Researcher: The target is a metallopeptidase family protein from Acidobacteriota.

Target sequence: MTRASRIPPREFESLVEEALAAVPERFRRYLENVVVVVEEEPSDEDFGETDTPDDHELFGIFRGAPYFDRQRFISDLPGQIAVFRGPILRSCETRGEAVREIRDTVVHELGHVLGLDDEEMPY

Starting nanobody, numbered sequentially: QVQLQESGGGLVQAGGSLRLSCKASGITFGIVEMTWYRQAPGKERELVALIVKAGLTETVDSVKGRFTISRDNVQNTVYLEMNNLKPEDTAVYYCNAYNLKYDAEYWGQGTQVTVSS

Modeller: Every structure and outcome here is a computer prediction rather than a measurement.

Researcher: What happens if the binder takes glycine 30 to arginine and glutamate 33 to glutamine?

Modeller: Predicted affinity is far lower, and no reliable complex emerges. Gly30 only grazes the target's Pro122, but Glu33, also in CDR1, forms a salt bridge with its Arg26 and a hydrogen bond with its Tyr30. Losing that negative charge may matter.

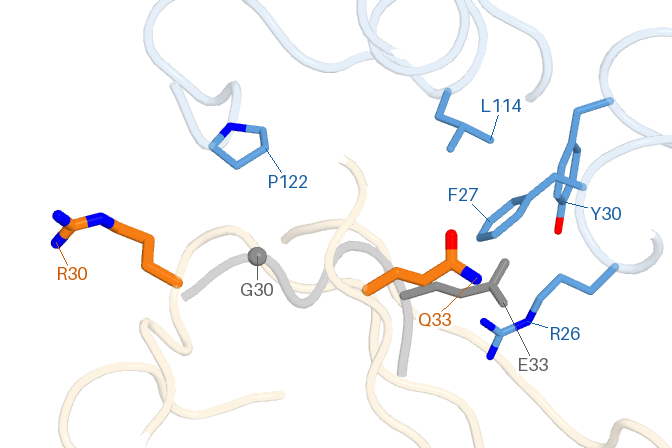
Glutamate 33 to glutamine and glycine 30 to arginine, with old side chains gray, new ones orange, and target residues including Arg26, Tyr30 and Pro122 blue. Throughout, dashed lines are the polar contacts of just the one model drawn; the discussion ignores those that don't recur across predictions.

Researcher: From the starting design again, lysine 53 to phenylalanine and leucine 100 to phenylalanine?

Modeller: The calculation strongly disfavors them, leaving the binding mode uncertain. Phenylalanine cannot keep the salt bridge from CDR2's Lys53 to the target's Glu120, and may fit poorly where CDR3's Leu100 meets target Phe27 and Val107.

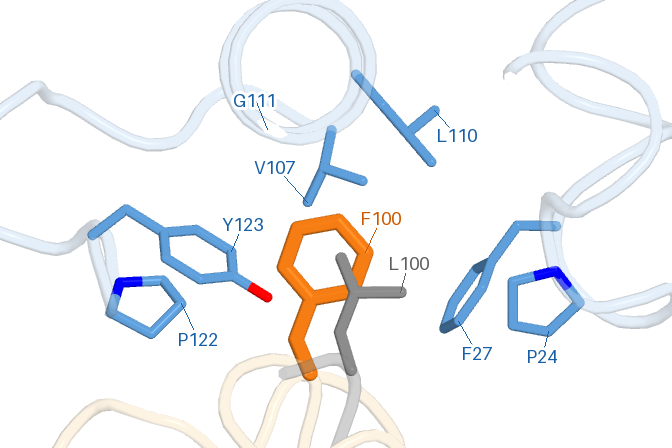
Leucine 100 to phenylalanine, near target Phe27 and Val107.

Researcher: What about valine 52 to phenylalanine with glutamate 105 to tryptophan?

Modeller: They are expected to reduce affinity sharply, with no dependable structure. A ring could crowd Val52's place against target Phe68 and Leu116, while tryptophan gives up CDR3's salt bridge from Glu105 to target Arg26.

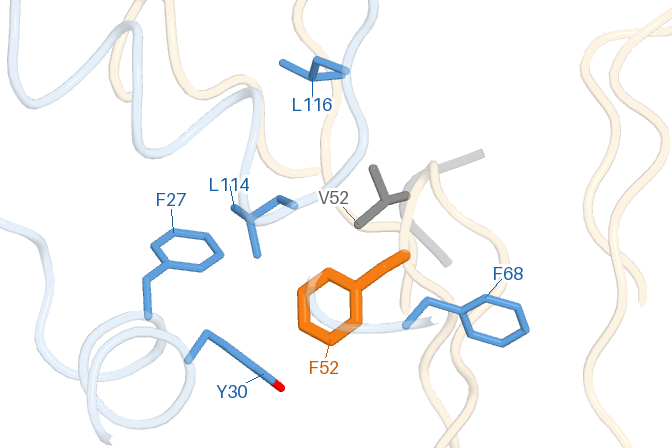
Valine 52 to phenylalanine, near target Phe68 and Leu116.

Researcher: And glutamate 33 to leucine with asparagine 96 to leucine?

Modeller: This step is predicted to be very harmful, and the binder finds no convincing position. Both original residues engage target Arg26, Glu33 by a salt bridge and Asn96 by a hydrogen bond. Leucine side chains can make neither.

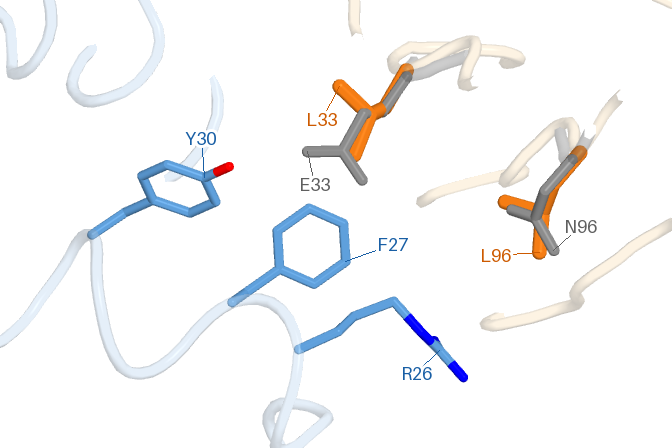
Glutamate 33 to leucine and asparagine 96 to leucine, near target Arg26, Phe27 and Tyr30.

Researcher: How about leucine 56 to valine and asparagine 96 to tryptophan?

Modeller: Predicted affinity falls steeply, again without a trustworthy complex. Valine may not reach target Phe68 and Gly115 as CDR2's Leu56 does, and tryptophan replaces a small hydrogen-bonding partner of target Arg26 with a bulky one.

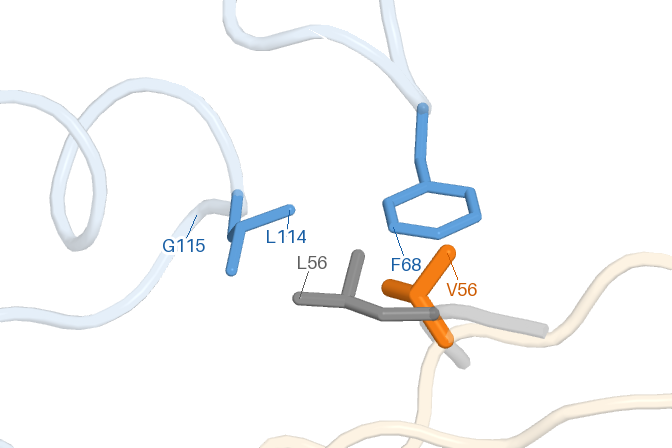
Leucine 56 to valine, overlaid on the earlier pose near target Phe68 and Gly115.

Researcher: What of phenylalanine 29 to serine and threonine 57 to serine?

Modeller: They are predicted to boost binding greatly, giving the best design so far. Phe29 rests on target Pro122, whereas Ser29 just brushes Glu119 and Glu120. Position 57 loses a faint contact with target Phe68.

The gain seems to come from the binder resettling. Gly30's backbone now hydrogen-bonds to target Glu120, Val32 meets target Leu114, and Glu33 adds a salt bridge to target Arg29, although CDR2 loses contacts with target Gly115 and Leu116. Neither substitution can be credited alone.

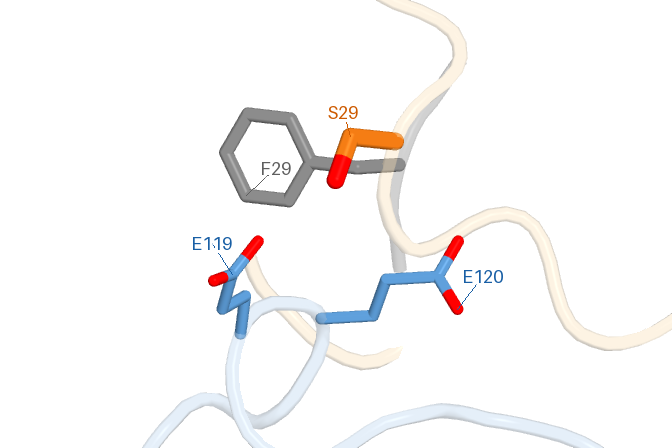
Phenylalanine 29 to serine, with the old binder overlaid on the new pose near target Glu119 and Glu120.

Researcher: Keeping both serines, what about leucine 100 to isoleucine and aspartate 103 to isoleucine?

Modeller: Predicted affinity is much lower. Leu100 touches target Phe27, Val107, Leu116 and Pro122, but Ile100 reaches only Leu110, suggesting that shape matters as well as hydrophobicity. Position 103 still lies against target Pro24, while binder Lys101 loses target Met121.

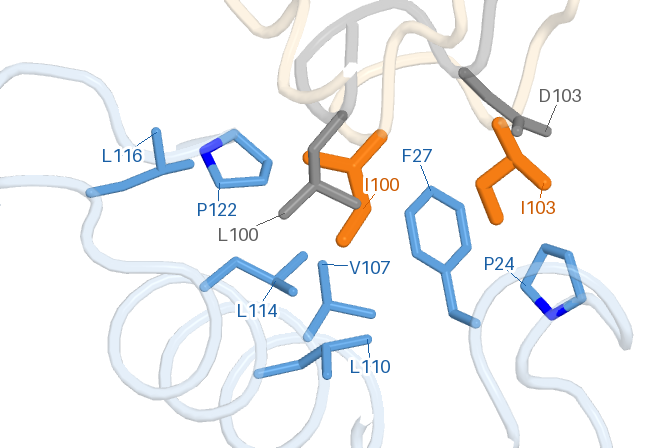
Leucine 100 to isoleucine and aspartate 103 to isoleucine, near target Pro24, Phe27 and Leu110.

Researcher: And serine 29 to threonine with glutamate 33 to tyrosine?

Modeller: The pair is heavily disfavored by the calculation, which settles on no clear arrangement. Ser29 makes little contact, but Glu33 bridges target Arg26 and Arg29. Uncharged tyrosine cannot do that, which fits the earlier results with glutamine and leucine.

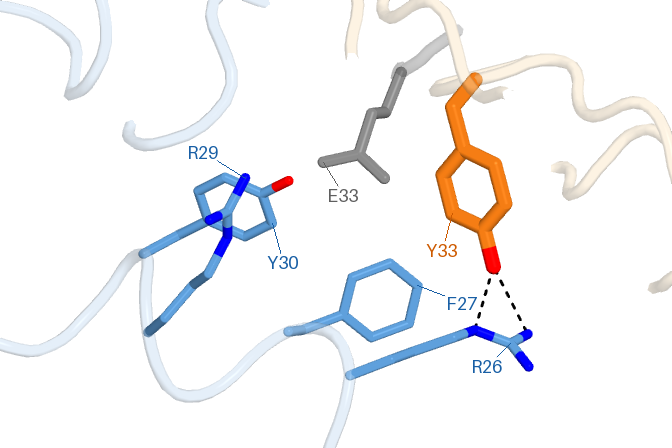
Glutamate 33 to tyrosine, near target Arg26, Arg29 and Tyr30.

Researcher: What about serine 29 to arginine and tyrosine 98 to phenylalanine?

Modeller: They are expected to reduce affinity. The new arginine forms salt bridges with target Asp117 and Glu119, and CDR3's Phe98 keeps target Arg26 while adding Phe27. These added contacts leave the loss unexplained.

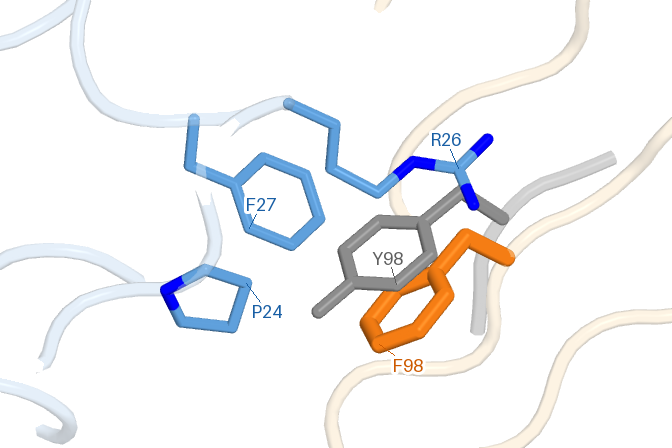
Tyrosine 98 to phenylalanine, near target Arg26 and Phe27.

Researcher: How do valine 32 to leucine and leucine 50 to alanine fare?

Modeller: They are expected to enhance affinity, and this becomes the best design so far. Val32 touches target Leu114 and Leu116; the longer leucine keeps both and reaches target Phe27 and Tyr30, plausibly filling that hydrophobic patch better. Ala50, in CDR2, gives up only a glancing contact with target Arg29, though it may share in the gain.

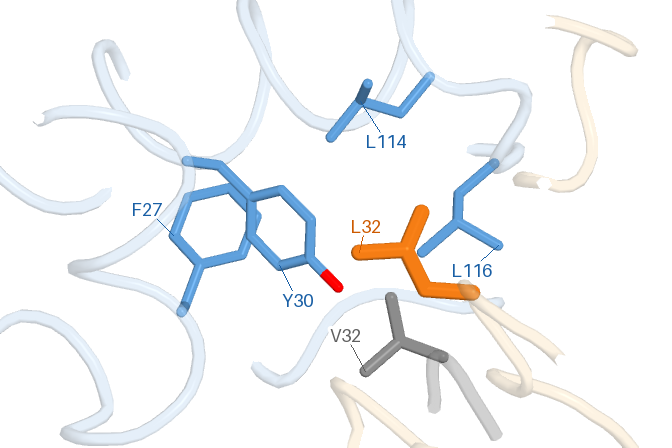
Valine 32 to leucine, among target Phe27, Tyr30, Leu114 and Leu116.

Researcher: Building on that design, leucine 32 to phenylalanine and leucine 56 to tryptophan?

Modeller: Predicted affinity is lower. Phe32 has the same partners as leucine, and Trp56 trades target Tyr67 for Arg72, Phe73, Ile74, Leu77 and Leu114. The contacts give no clear cause, but touching more residues need not mean fitting better.

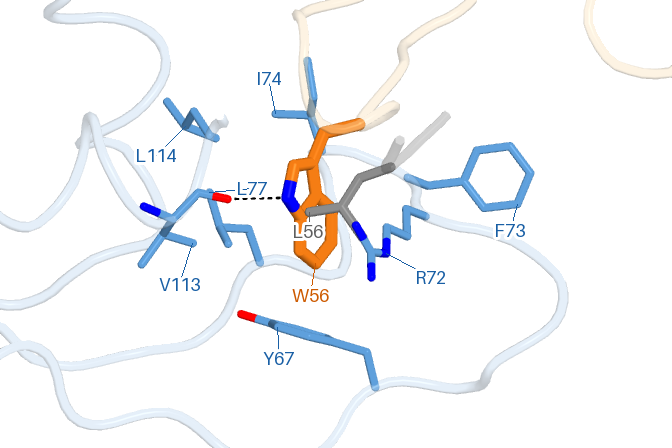
Leucine 56 to tryptophan, near target Tyr67, Phe73 and Leu114.

Researcher: What about serine 29 to aspartate with valine 52 to isoleucine?

Modeller: This step is predicted to diminish binding considerably. Asp29, like serine, skims target Glu119 and Glu120, where its charge could be repelled. Ile52 keeps target Leu114 and adds Tyr30, so lost packing there is not the explanation.

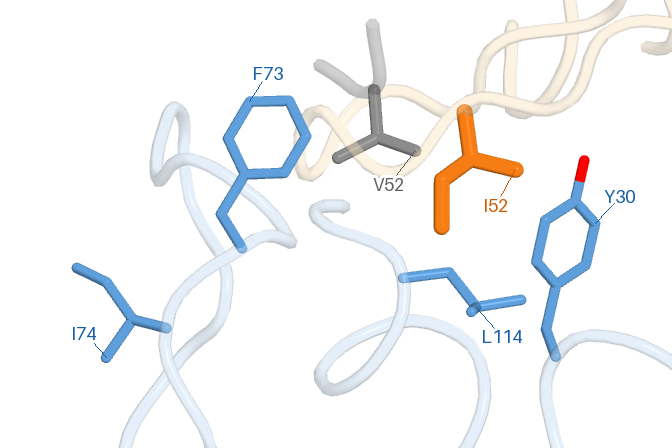
Valine 52 to isoleucine, near target Tyr30 and Leu114.

Researcher: And glycine 30 to glutamate with leucine 32 to asparagine?

Modeller: The calculation strongly disfavors them. The binder shifts, and position 30 loses its backbone hydrogen bond to target Glu120. Polar Asn32 abandons leucine's hydrophobic packing and only skirts target Leu116, Glu120 and Pro122. Binder Lys53 and Ala54 also lose their backbone hydrogen bonds with target Leu114.

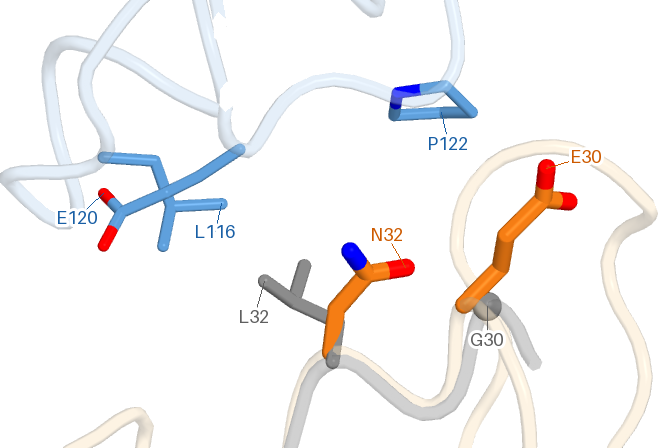
Leucine 32 to asparagine and glycine 30 to glutamate, with the old binder overlaid on the new pose near target Leu116 and Glu120.

Researcher: How about leucine 56 to phenylalanine and tyrosine 98 to phenylalanine?

Modeller: They are predicted to be harmful. Position 56 moves from target Tyr67 to Leu114, and binder Leu32 loses target Tyr30. Phe98 still lies along target Arg26. Both steps removing Tyr98's hydroxyl lower predicted affinity, but neither isolates it.

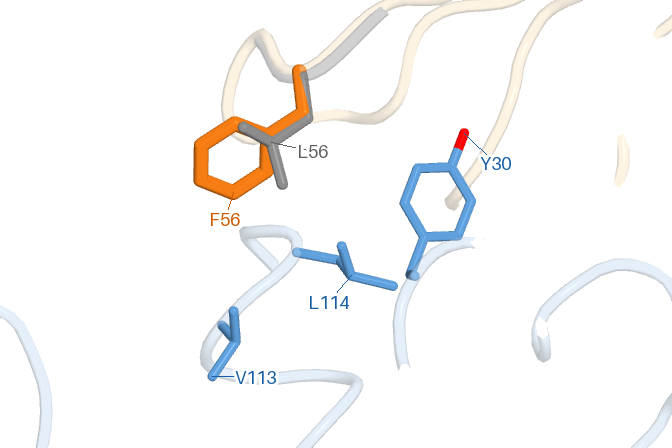
Leucine 56 to phenylalanine, with the old binder overlaid on the new pose near target Tyr30 and Leu114.

Researcher: What of glycine 30 to threonine and glutamate 58 to phenylalanine?

Modeller: Predicted affinity drops a long way. Thr30 touches target Glu120 without the backbone hydrogen bond, and CDR2's position 58 swaps target Phe73 for Arg29. The binder moves, parting Leu32 from target Tyr30, Leu100 from target Phe27 and Lys101 from target Met121. New contacts elsewhere apparently do not compensate.

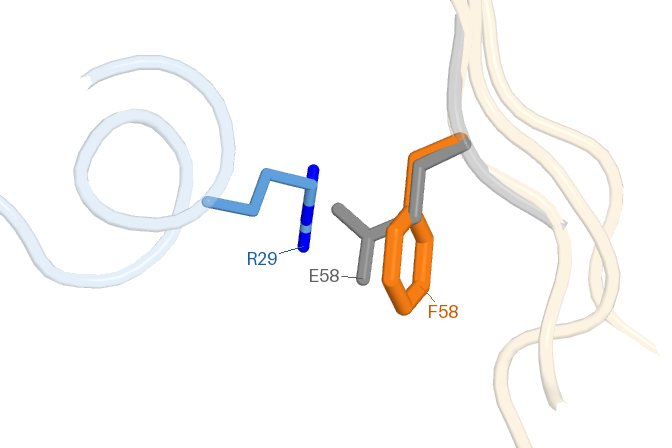
Glutamate 58 to phenylalanine, with the old binder overlaid on the new pose near target Arg29.

Researcher: And leucine 32 to glutamate with glycine 55 to leucine?

Modeller: These are expected to reduce affinity severely, and no credible complex results. Gly55, in CDR2, has no lasting target contact. Glutamate would put a charge among target Phe27, Tyr30, Leu114 and Leu116, where shedding water is probably costly.

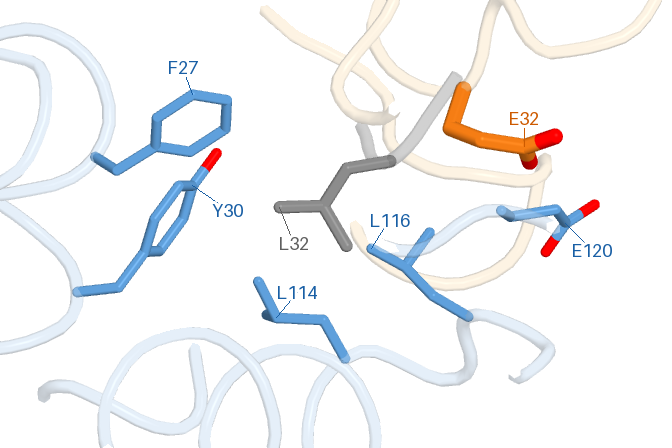
Leucine 32 to glutamate, near target Phe27, Tyr30, Leu114 and Leu116.

Researcher: What about valine 52 to tryptophan and serine 57 to alanine?

Modeller: They are predicted to be very harmful. Trp52 keeps target Leu114 and both packs against and hydrogen-bonds to target Tyr30, but binder Leu32 loses that tyrosine, perhaps through crowding. Ala57 drops serine's slight contacts with target Arg72 and Phe73.

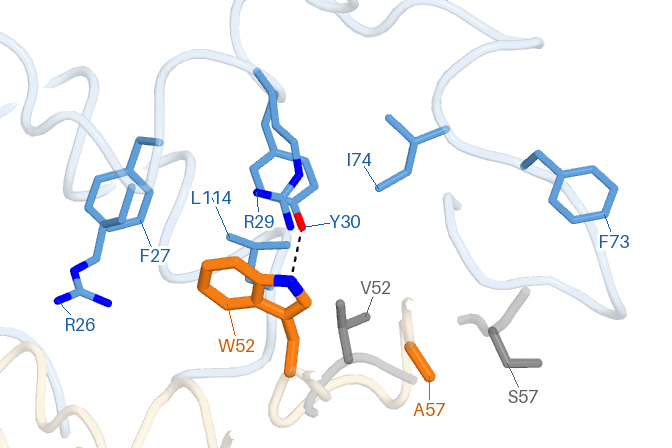
Valine 52 to tryptophan and serine 57 to alanine, near target Tyr30, Phe73 and Leu114.

Researcher: How do alanine 50 to proline and lysine 101 to aspartate fare?

Modeller: Predicted affinity is far lower. Lys101 hydrogen-bonds to the backbone of target Glu119 and lies along Glu120 and Met121. Aspartate, short and likely unwelcome beside those acids, touches only target Pro122. Pro50 gains target Phe68, but the binder shifts, costing the links from Gly30 to target Glu120, Leu32 to target Tyr30 and Leu100 to target Phe27.

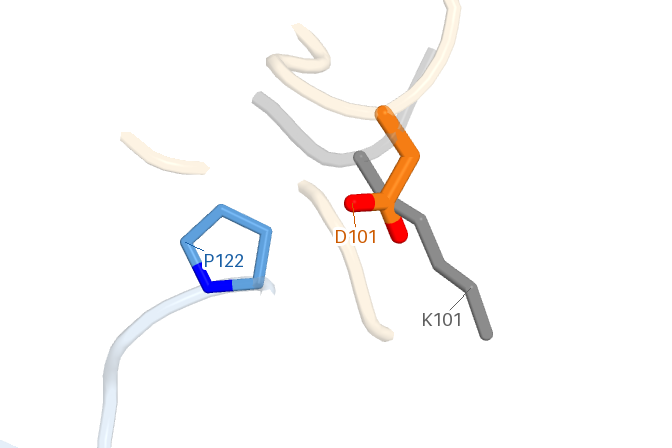
Lysine 101 to aspartate, with the old binder overlaid on the new pose near target Pro122.

Researcher: And glycine 30 to aspartate with leucine 100 to arginine?

Modeller: The pair is predicted to diminish binding drastically, leaving no reliable structure. Aspartate adds an acid where Gly30's backbone meets target Glu120, and arginine brings charge to Leu100's nonpolar site against target Pro24, Phe27, Leu116 and Pro122. Either could be responsible.

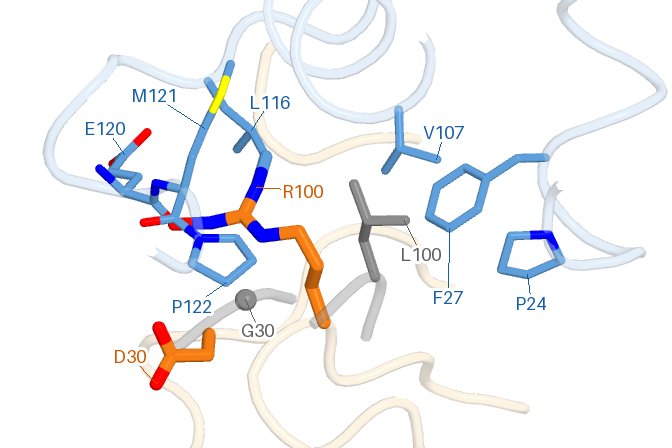
Leucine 100 to arginine and glycine 30 to aspartate, near target Phe27, Leu116 and Glu120.

Researcher: Which design is best overall?

Modeller: The one carrying phenylalanine 29 to serine, valine 32 to leucine, leucine 50 to alanine and threonine 57 to serine. Its interface is modelled with confidence, and its predicted affinity is far above the starting design's.

Final sequence: QVQLQESGGGLVQAGGSLRLSCKASGITSGILEMTWYRQAPGKERELVAAIVKAGLSETVDSVKGRFTISRDNVQNTVYLEMNNLKPEDTAVYYCNAYNLKYDAEYWGQGTQVTVSS

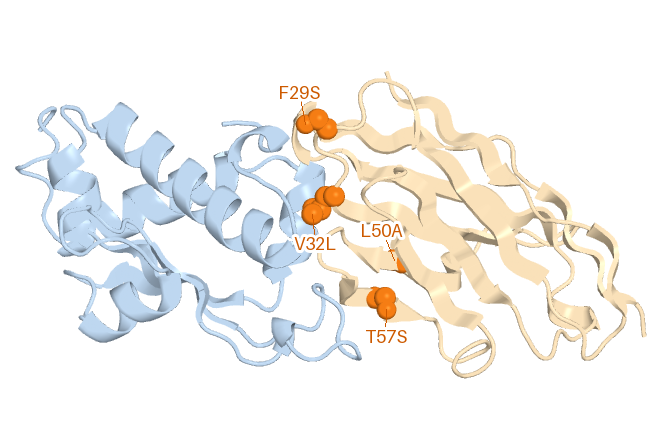
The whole final complex, with the target pale blue, the binder pale orange and side chains that differ from the start as orange spheres.

Researcher: What does this target want from a binder?

Modeller: The predictions favor a hydrophobic center with charged partners around it, though paired substitutions make each position's role an inference. Binder Leu32 and Leu100 cover the patch around target Phe27 and Leu116. Val52 rests on target Leu114, whose backbone hydrogen-bonds with those of binder Lys53 and Ala54, while Leu56 meets target Tyr67.

Around that center, they favor an acid at binder position 33 for target Arg29 and Tyr30, Tyr98 along target Arg26, and lysines at 53 and 101 beside target Glu120. They also favor serine at binder position 29 and glycine at 30, whose backbone bonds to that same glutamate.

They argue against polar or charged side chains at binder positions 32 and 100, aromatic rings at 32, 52, 56 and 100, removing Glu33's charge, and placing acids near target Glu119 and Glu120. Extra contacts alone do not ensure higher predicted affinity, especially when they displace existing ones.